Antibody substitutions against a putative phosphoesterase

The target is the putative phosphoesterase SAMN04488137_0998 from Bacillales.

Target sequence: MNYGIAIFPSTDLKDKINSYRKRYDPHYSIIDPHITLKDPFVASDSEINEIVSYIENVAKTSPPIKIHISRVSSFHPVNNVIYLKVNNTEELSSLHEKLYEGPLQHEHPYNFVPHLTLAQKLSDVEHADVLERLKMVEAEYEETVHEFHLLKRDEESDRWNIYKTFTLGKEA

Starting antibody Fv, numbered sequentially along each chain: VH: QVQLQQPGAELVMPGASVKLSCKASGYTFTNRFMHWVKQRPGEGLEWIGEIFAESGRTNDNQKFKGKATLTVDKSSSTAYMQLSSLTSEDSAVYYCARASLYGLGGEIIDYWGQGTSVTVSS VL: DIQMTQSPSSLSASLGGKVTITCKASQDISRNLAWYQHKPGKGPRLLIHYANTLEPGIPSRFSGSGSGRDYSFSISNLEPVDIATYYCLQSFSPATFGAGTKLELK

Predicted structure:
Amino acid sequence: MNYGIAIFPSTDLKDKINSYRKRYDPHYSIIDPHITLKDPFVASDSEINEIVSYIENVAKTSPPIKIHISRVSSFHPVNNVIYLKVNNTEELSSLHEKLYEGPLQHEHPYNFVPHLTLAQKLSDVEHADVLERLKMVEAEYEETVHEFHLLKRDEESDRWNIYKTFTLGKEA
Amino acid sequence: QVQLQQPGAELVMPGASVKLSCKASGYTFTNRFMHWVKQRPGEGLEWIGEIFAESGRTNDNQKFKGKATLTVDKSSSTAYMQLSSLTSEDSAVYYCARASLYGLGGEIIDYWGQGTSVTVSS
Amino acid sequence: DIQMTQSPSSLSASLGGKVTITCKASQDISRNLAWYQHKPGKGPRLLIHYANTLEPGIPSRFSGSGSGRDYSFSISNLEPVDIATYYCLQSFSPATFGAGTKLELK
Repeated sequence: MNYGIAIFPSTDLKDKINSYRKRYDPHYSIIDPHITLKDPFVASDSEINEIVSYIENVAKTSPPIKIHISRVSSFHPVNNVIYLKVNNTEELSSLHEKLYEGPLQHEHPYNFVPHLTLAQKLSDVEHADVLERLKMVEAEYEETVHEFHLLKRDEESDRWNIYKTFTLGKEA
Repeated sequence: QVQLQQPGAELVMPGASVKLSCKASGYTFTNRFMHWVKQRPGEGLEWIGEIFAESGRTNDNQKFKGKATLTVDKSSSTAYMQLSSLTSEDSAVYYCARASLYGLGGEIIDYWGQGTSVTVSS
Repeated sequence: DIQMTQSPSSLSASLGGKVTITCKASQDISRNLAWYQHKPGKGPRLLIHYANTLEPGIPSRFSGSGSGRDYSFSISNLEPVDIATYYCLQSFSPATFGAGTKLELK
């Protein structure tokens, strides 16, 4: 089964992001706006229980996460993805690193770039036009989240559904 | 069962156009990209482009701009590729291939048709 | 466009042996890489996605690894059914294939 780990922003931020994703992001219908903490991985039904227990312990010892959005940015030319840049705080980086340890010891990406996708799968021409428009969006924003989620992919619909929600523990 | 049905062969004249079909079944056609890939005899695979079935939005390899036009018919769950102004360089096998949207990790081309062999007569 | 340099272009190996094929991307593709098997008269078959994730039904003697720009694909305990051409594909737009590696048995 395919799993992943992500933060979902507040309903208000999610709705604002979705107003752009509906038009510009083909993944709109299969996953809500999110910050990916751990890339997709495979686990069996017998493995997932140990993984859940590990994540519970990580969550208990991790403080709430500040989502601080500084600007609209793009991964161009590597990828024609337009996103809200999320500041990589020590708390967010630490949470990300712990989710690649223990039973979650998978190949670690070299660069963690937390972000909230607005548009993807754009041609070069579309990317230029959409980026010009989205730069006009007021992006400075801040909220604190107290949860993150283990998601499970439904193979039939391609949708990512919450498998388990984890509450972040102590203030640092 | 995901299936992508393509005609086996097309024989066409130089300078003409041909419209290749790819009929999909066994999945929700409209929420996935369809890709098209070319393989000339004795050569490797070459990506032509992709189309999102719901919207008809395409991303195309610049090399095939003006050569290949991608469309869909949602009511018949069929993707099409039109090749125009055919030359001997267009003689190849053309594959359609479905992509799964992976949400957290992008997308994966996971199922392929058997290919249509296009021969441009001399 | 991202160029994929696949090596070698052909391999000759013995039954029960192991082979390794590499793909190098012209820039970081963050494990957005898949490996395909292609046999004459058939459509390509997905073996591995996201650099190292085996597709359901693919034998464990197939494996993949890598990150950044550098990726490897291996087949251990070679069988006659493994005679095919193998391709890597990076899945950003525009998607690009490696040139392919033709595997033959000695």

All structures and binding effects here are computed estimates that only experiments could confirm.

1. Is the candidate with heavy S100->T and E107->D a poorer binder than the starting design? Prediction: No, it is a better one. In CDR-H3, the shorter D107 keeps the salt bridge to target K121 and adds a hydrogen bond to target H27. T100, like serine, only grazes target R153 and D158. The new bond may explain the gain, though neither substitution is tested alone. This candidate becomes the baseline, the best design so far.

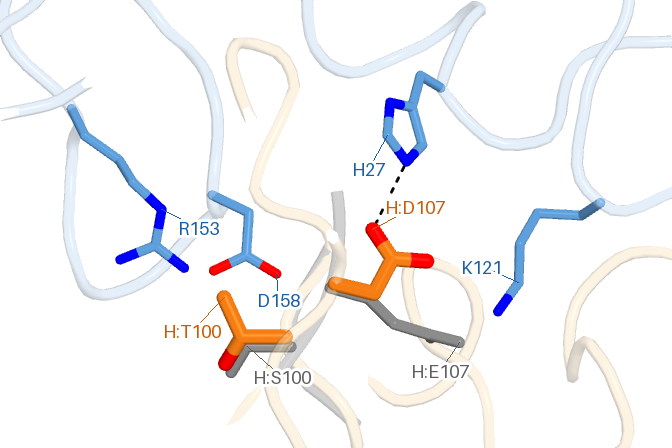
Heavy S100->T and E107->D near target H27, K121, R153 and D158, with old side chains gray, new ones orange and target residues blue. Each close-up shows one of several predicted models, with close polar atoms joined by dashes; the text follows the consensus of the predictions, so the two can differ.

2. Does binding rise after heavy N31->R? Prediction: Yes, it rises. In CDR-H1, asparagine hydrogen-bonds to target S29 and the backbone of S157, whereas arginine merely brushes S157. These contacts don't explain the gain, although a positive charge may suit the nearby target D158. R31 joins the baseline.

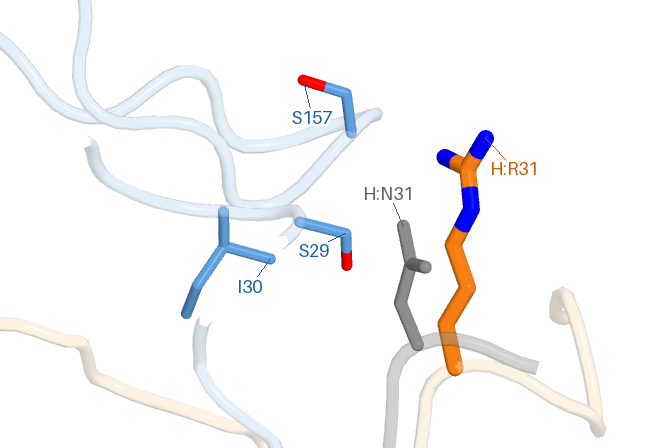
Heavy N31->R with target S29, I30 and S157.

3. Does heavy L104->S affect how the antibody binds? Prediction: It seems to, as binding weakens greatly. This CDR-H3 leucine nestles among target G4, I31, H34, T36, P40 and W160. With serine, no reliable pose emerges, probably because a small polar side chain cannot fill that largely nonpolar pocket. L104 stays.

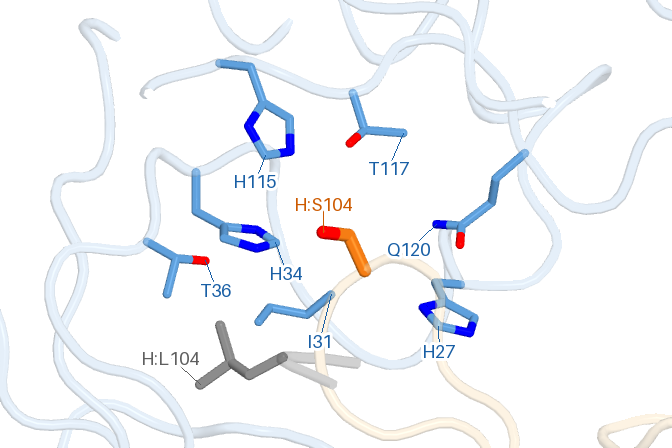
Heavy L104->S, overlaid on the earlier pose, with target I31, H34 and T36 among the residues drawn.

4. True or false: heavy R32->N with L104->F strengthens binding. Prediction: False; binding is essentially unchanged. In CDR-H1, N32 gives up the salt bridge to target D158, which heavy T100 now rests against. F104 occupies the leucine's pocket, losing target H34 but reaching A6 and L151. The pocket appears to accept a larger hydrophobic group, though opposing effects could be cancelling. Neither substitution is kept.

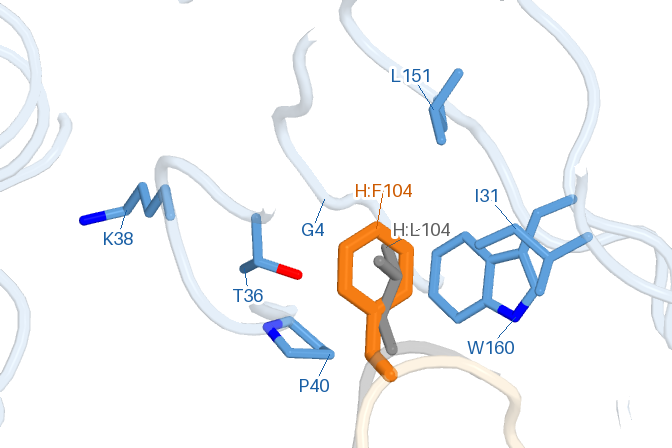
Heavy L104->F among target G4, I31, T36, P40, L151 and W160.

5. In which direction do heavy F52->L and L101->D push binding? Prediction: Sharply downward. In the baseline, F52 of CDR-H2 lies against target P26, and L101 of CDR-H3 against target H27. The candidate has no dependable pose. Losing the ring over proline could hurt, as could putting an acid near target D158. Both are discarded.

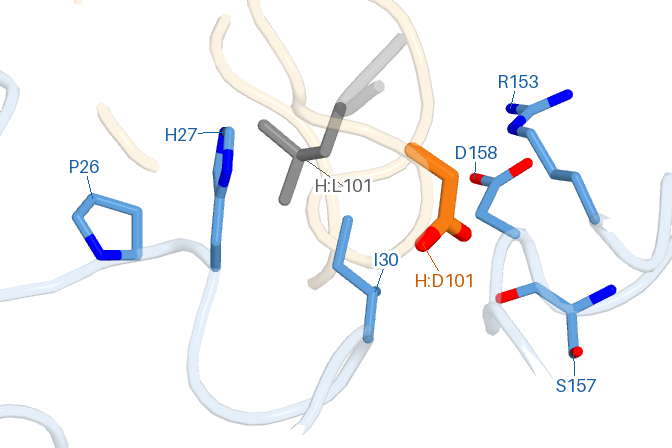
Heavy L101->D, overlaid on the earlier pose, near target P26, H27, I30 and D158.

6. Is binding lost with heavy L101->Y and Y102->V? Prediction: Yes, binding declines. Y101 keeps contact with target H27 and adds I30. In the baseline, however, Y102 hydrogen-bonds to target N2, lies against P40, R153 and W160, and bonds to W160 through its own backbone. Valine keeps only faint contacts, and heavy L104 also loses target W160. The missing tyrosine at 102 is a plausible cause, and the baseline stands.

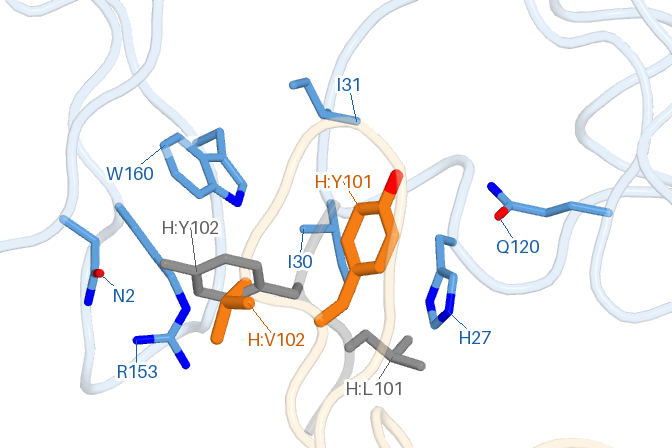
Heavy L101->Y and Y102->V with target N2, H27, I30, R153 and W160.

7. Is the candidate with heavy R57->T and L101->E a poorer binder than the baseline? Prediction: Yes, a much poorer one. R57 in CDR-H2 hydrogen-bonds to the backbone of target K121 and forms a salt bridge with target E126. Threonine lacks its reach and charge, while glutamate replaces the nonpolar group beside target H27. No convincing pose results, and either change could be responsible. Neither is retained.

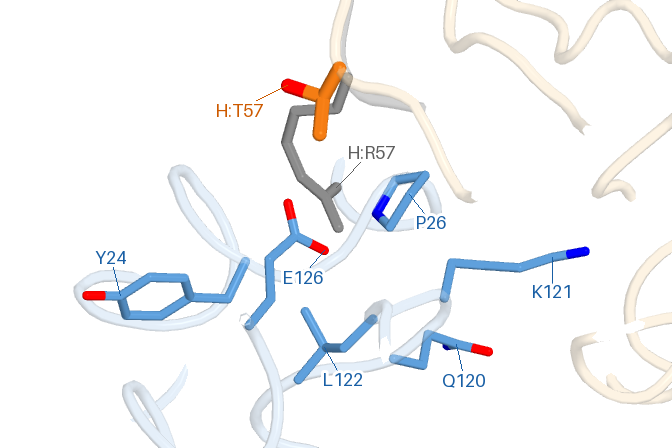
Heavy R57->T, overlaid on the earlier pose, near target K121, L122 and E126.

8. Does binding rise after heavy T58->N and L101->I? Prediction: No, it falls steeply. Position 58 in CDR-H2 loses only a glancing contact with target E126, and I101 still meets target H27 while adding I30. The contacts don't account for so large a drop, though isoleucine's branching near the backbone might strain the loop. The baseline is unchanged.

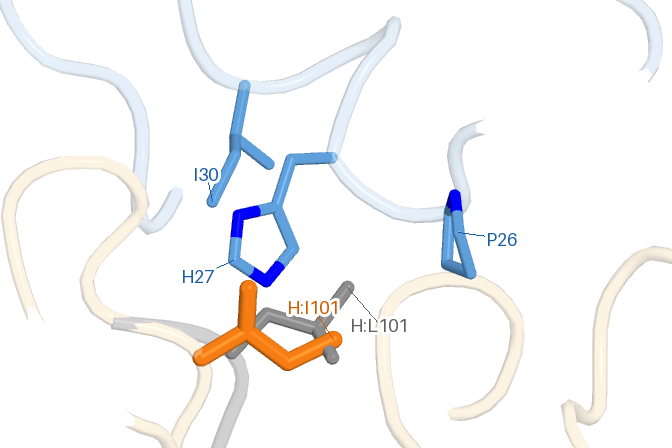
Heavy L101->I with target P26, H27 and I30.

9. Do heavy F52->L and L101->G affect binding? Prediction: They seem to, as binding weakens severely. L52 still lies against target P26, but G101 only skims target H27, I30 and D158. Glycine removes nonpolar surface and may loosen CDR-H3, although the smaller side chain at 52 could share the blame. Both are dropped.

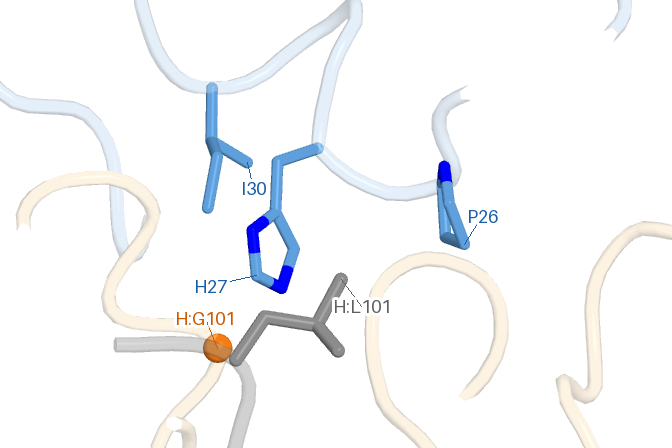
Heavy L101->G with target P26, H27 and I30.

10. True or false: heavy Y102->W with G103->K strengthens binding. Prediction: False; binding gets far weaker. Tryptophan lacks the tyrosine hydroxyl that can bond to target N2. G103 in CDR-H3 sits close to target H27, I30, I31, H34 and W160, where a long, charged lysine may not fit. The candidate finds no trustworthy pose and is set aside.

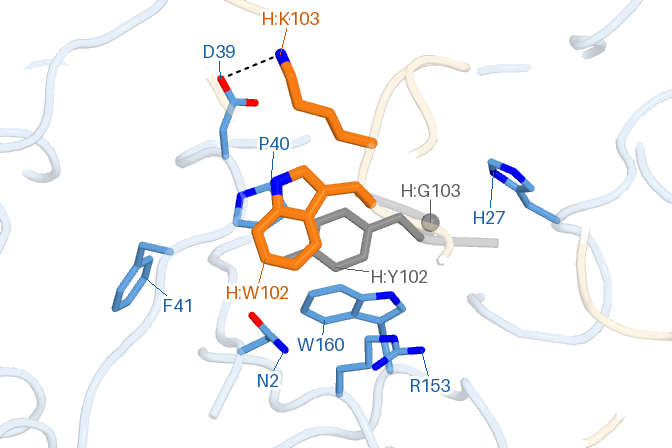
Heavy Y102->W and G103->K with target N2, H27, P40, R153 and W160.

11. In which direction do heavy R31->N and L104->I push binding? Prediction: Downward. N31 recovers its hydrogen bond to target S29, but this reverses the favorable substitution of candidate 2. I104 makes no lasting target contact, suggesting that the pocket needs the right shape as well as hydrophobicity. R31 and L104 remain.

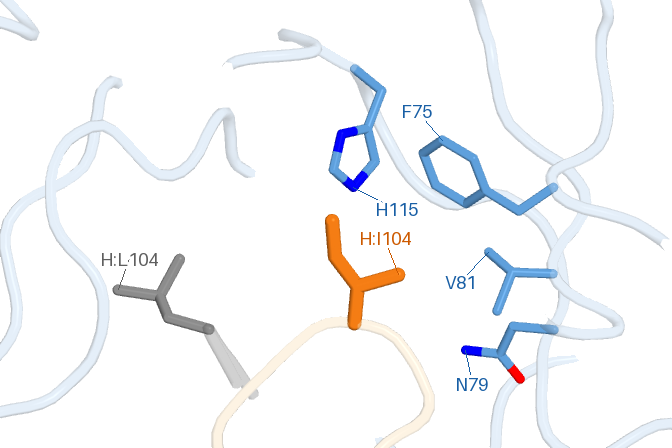
Heavy L104->I, with the old binder overlaid on the new pose, and target F75, N79, V81 and H115.

12. Is binding lost with heavy R32->Y? Prediction: No, it is preserved at about the same level. Tyrosine replaces the salt bridge to target D158 with a hydrogen bond, and heavy R31 takes over the charge pairing. The neighboring arginine probably compensates. With no clear gain, the baseline keeps R32.

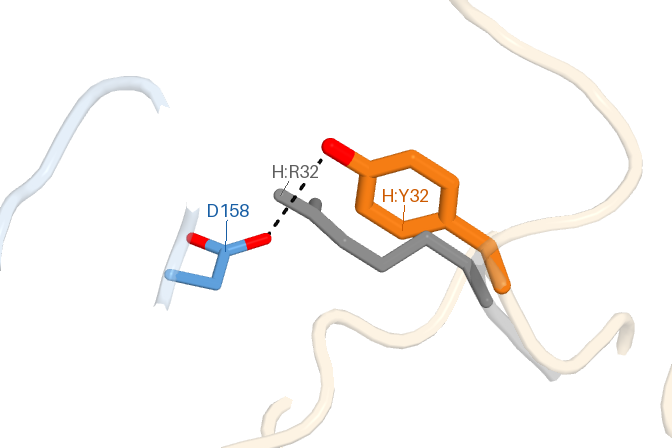
Heavy R32->Y with target D158.

13. Is the candidate with heavy G103->R and D107->E a poorer binder than the baseline? Prediction: Yes, far poorer. It has no credible pose, so the links from D107 to target H27 and K121 have no clear replacement. Glutamate at 107 is compatible with the starting interface, so suspicion falls mainly on arginine crowding the glycine's site, as lysine may in candidate 10. Neither substitution is adopted.

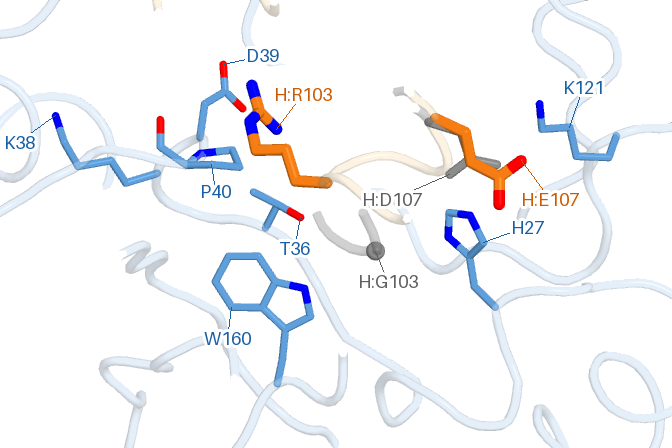
Heavy G103->R and D107->E, overlaid on the earlier pose, near target H27, P40, K121 and W160.

14. Does binding rise after heavy I108->T and light Q27->W? Prediction: Yes, it rises. In CDR-L1, glutamine only grazes target V78, whereas tryptophan lays its broad ring against that nonpolar side chain. Heavy 108 in CDR-H3 has no persistent target contact before or after. Elsewhere, heavy L101 trades target H27 for D158, heavy Y102 loses its N2 bond and P40 contact, and heavy R57 fits more snugly against target E126. Tryptophan is the more obvious contributor, but T108 could act through the loop's shape. Both enter the baseline.

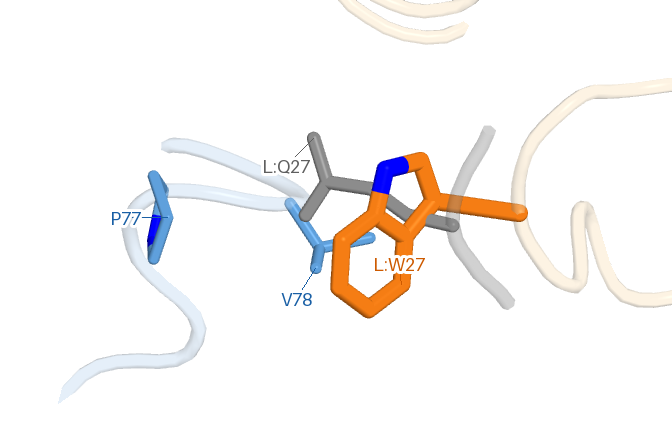
Light Q27->W with target P77 and V78.

15. Does heavy D107->S affect binding? Prediction: It seems to, as binding weakens drastically. Aspartate hydrogen-bonds to target H27, and with serine no well-defined pose remains. Since glutamate also supports an interface, the negative charge near target H27 and K121 likely matters. D107 stays.

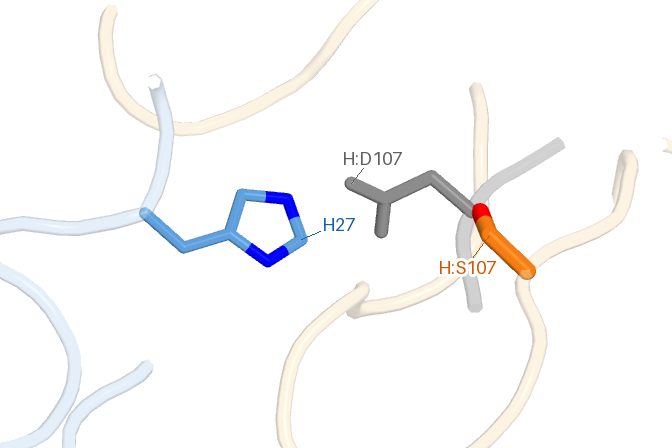
Heavy D107->S with target H27.

The best design overall is candidate 14, carrying heavy N31->R, S100->T, E107->D and I108->T with light Q27->W. It is predicted to bind far better than the starting design.

Final sequences: VH: QVQLQQPGAELVMPGASVKLSCKASGYTFTRRFMHWVKQRPGEGLEWIGEIFAESGRTNDNQKFKGKATLTVDKSSSTAYMQLSSLTSEDSAVYYCARATLYGLGGDTIDYWGQGTSVTVSS VL: DIQMTQSPSSLSASLGGKVTITCKASWDISRNLAWYQHKPGKGPRLLIHYANTLEPGIPSRFSGSGSGRDYSFSISNLEPVDIATYYCLQSFSPATFGAGTKLELK

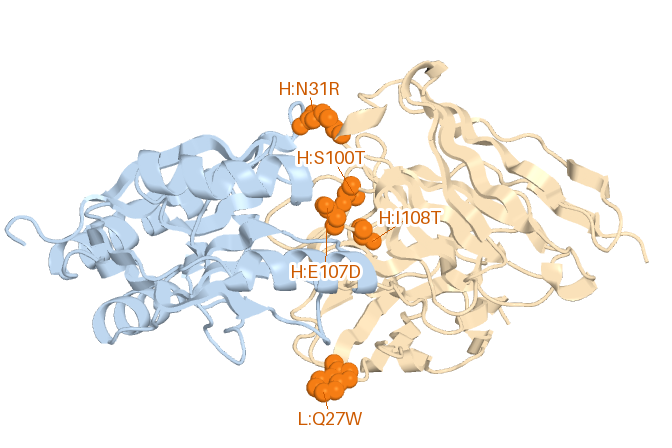
The final complex, with the target pale blue, the antibody pale orange and side chains that differ from the start as orange spheres.

What does this target want from a binder? The predictions favor an interface centered on heavy CDR-H3. Position 104 needs leucine, or possibly phenylalanine, for the pocket around target I31, P40 and W160. Position 107 needs an acid, with aspartate reaching target H27. L101, Y102 and G103 are best retained, although their replacements are tested only in pairs.

Around this core, the predictions favor arginine at heavy 31 and arginine or tyrosine at heavy 32, near target S157 and D158. The best design also keeps heavy F52 against target P26 and heavy R57 paired with target E126, and places light W27 against target V78. Heavy F33, E50 and N59 around target K121, and light Y50, S67 and F92, make further contacts but are never varied.

The changes to avoid, by these predictions, are serine at heavy 104 or 107 and probably isoleucine at 104, long basic side chains at 103, and acids or glycine at 101.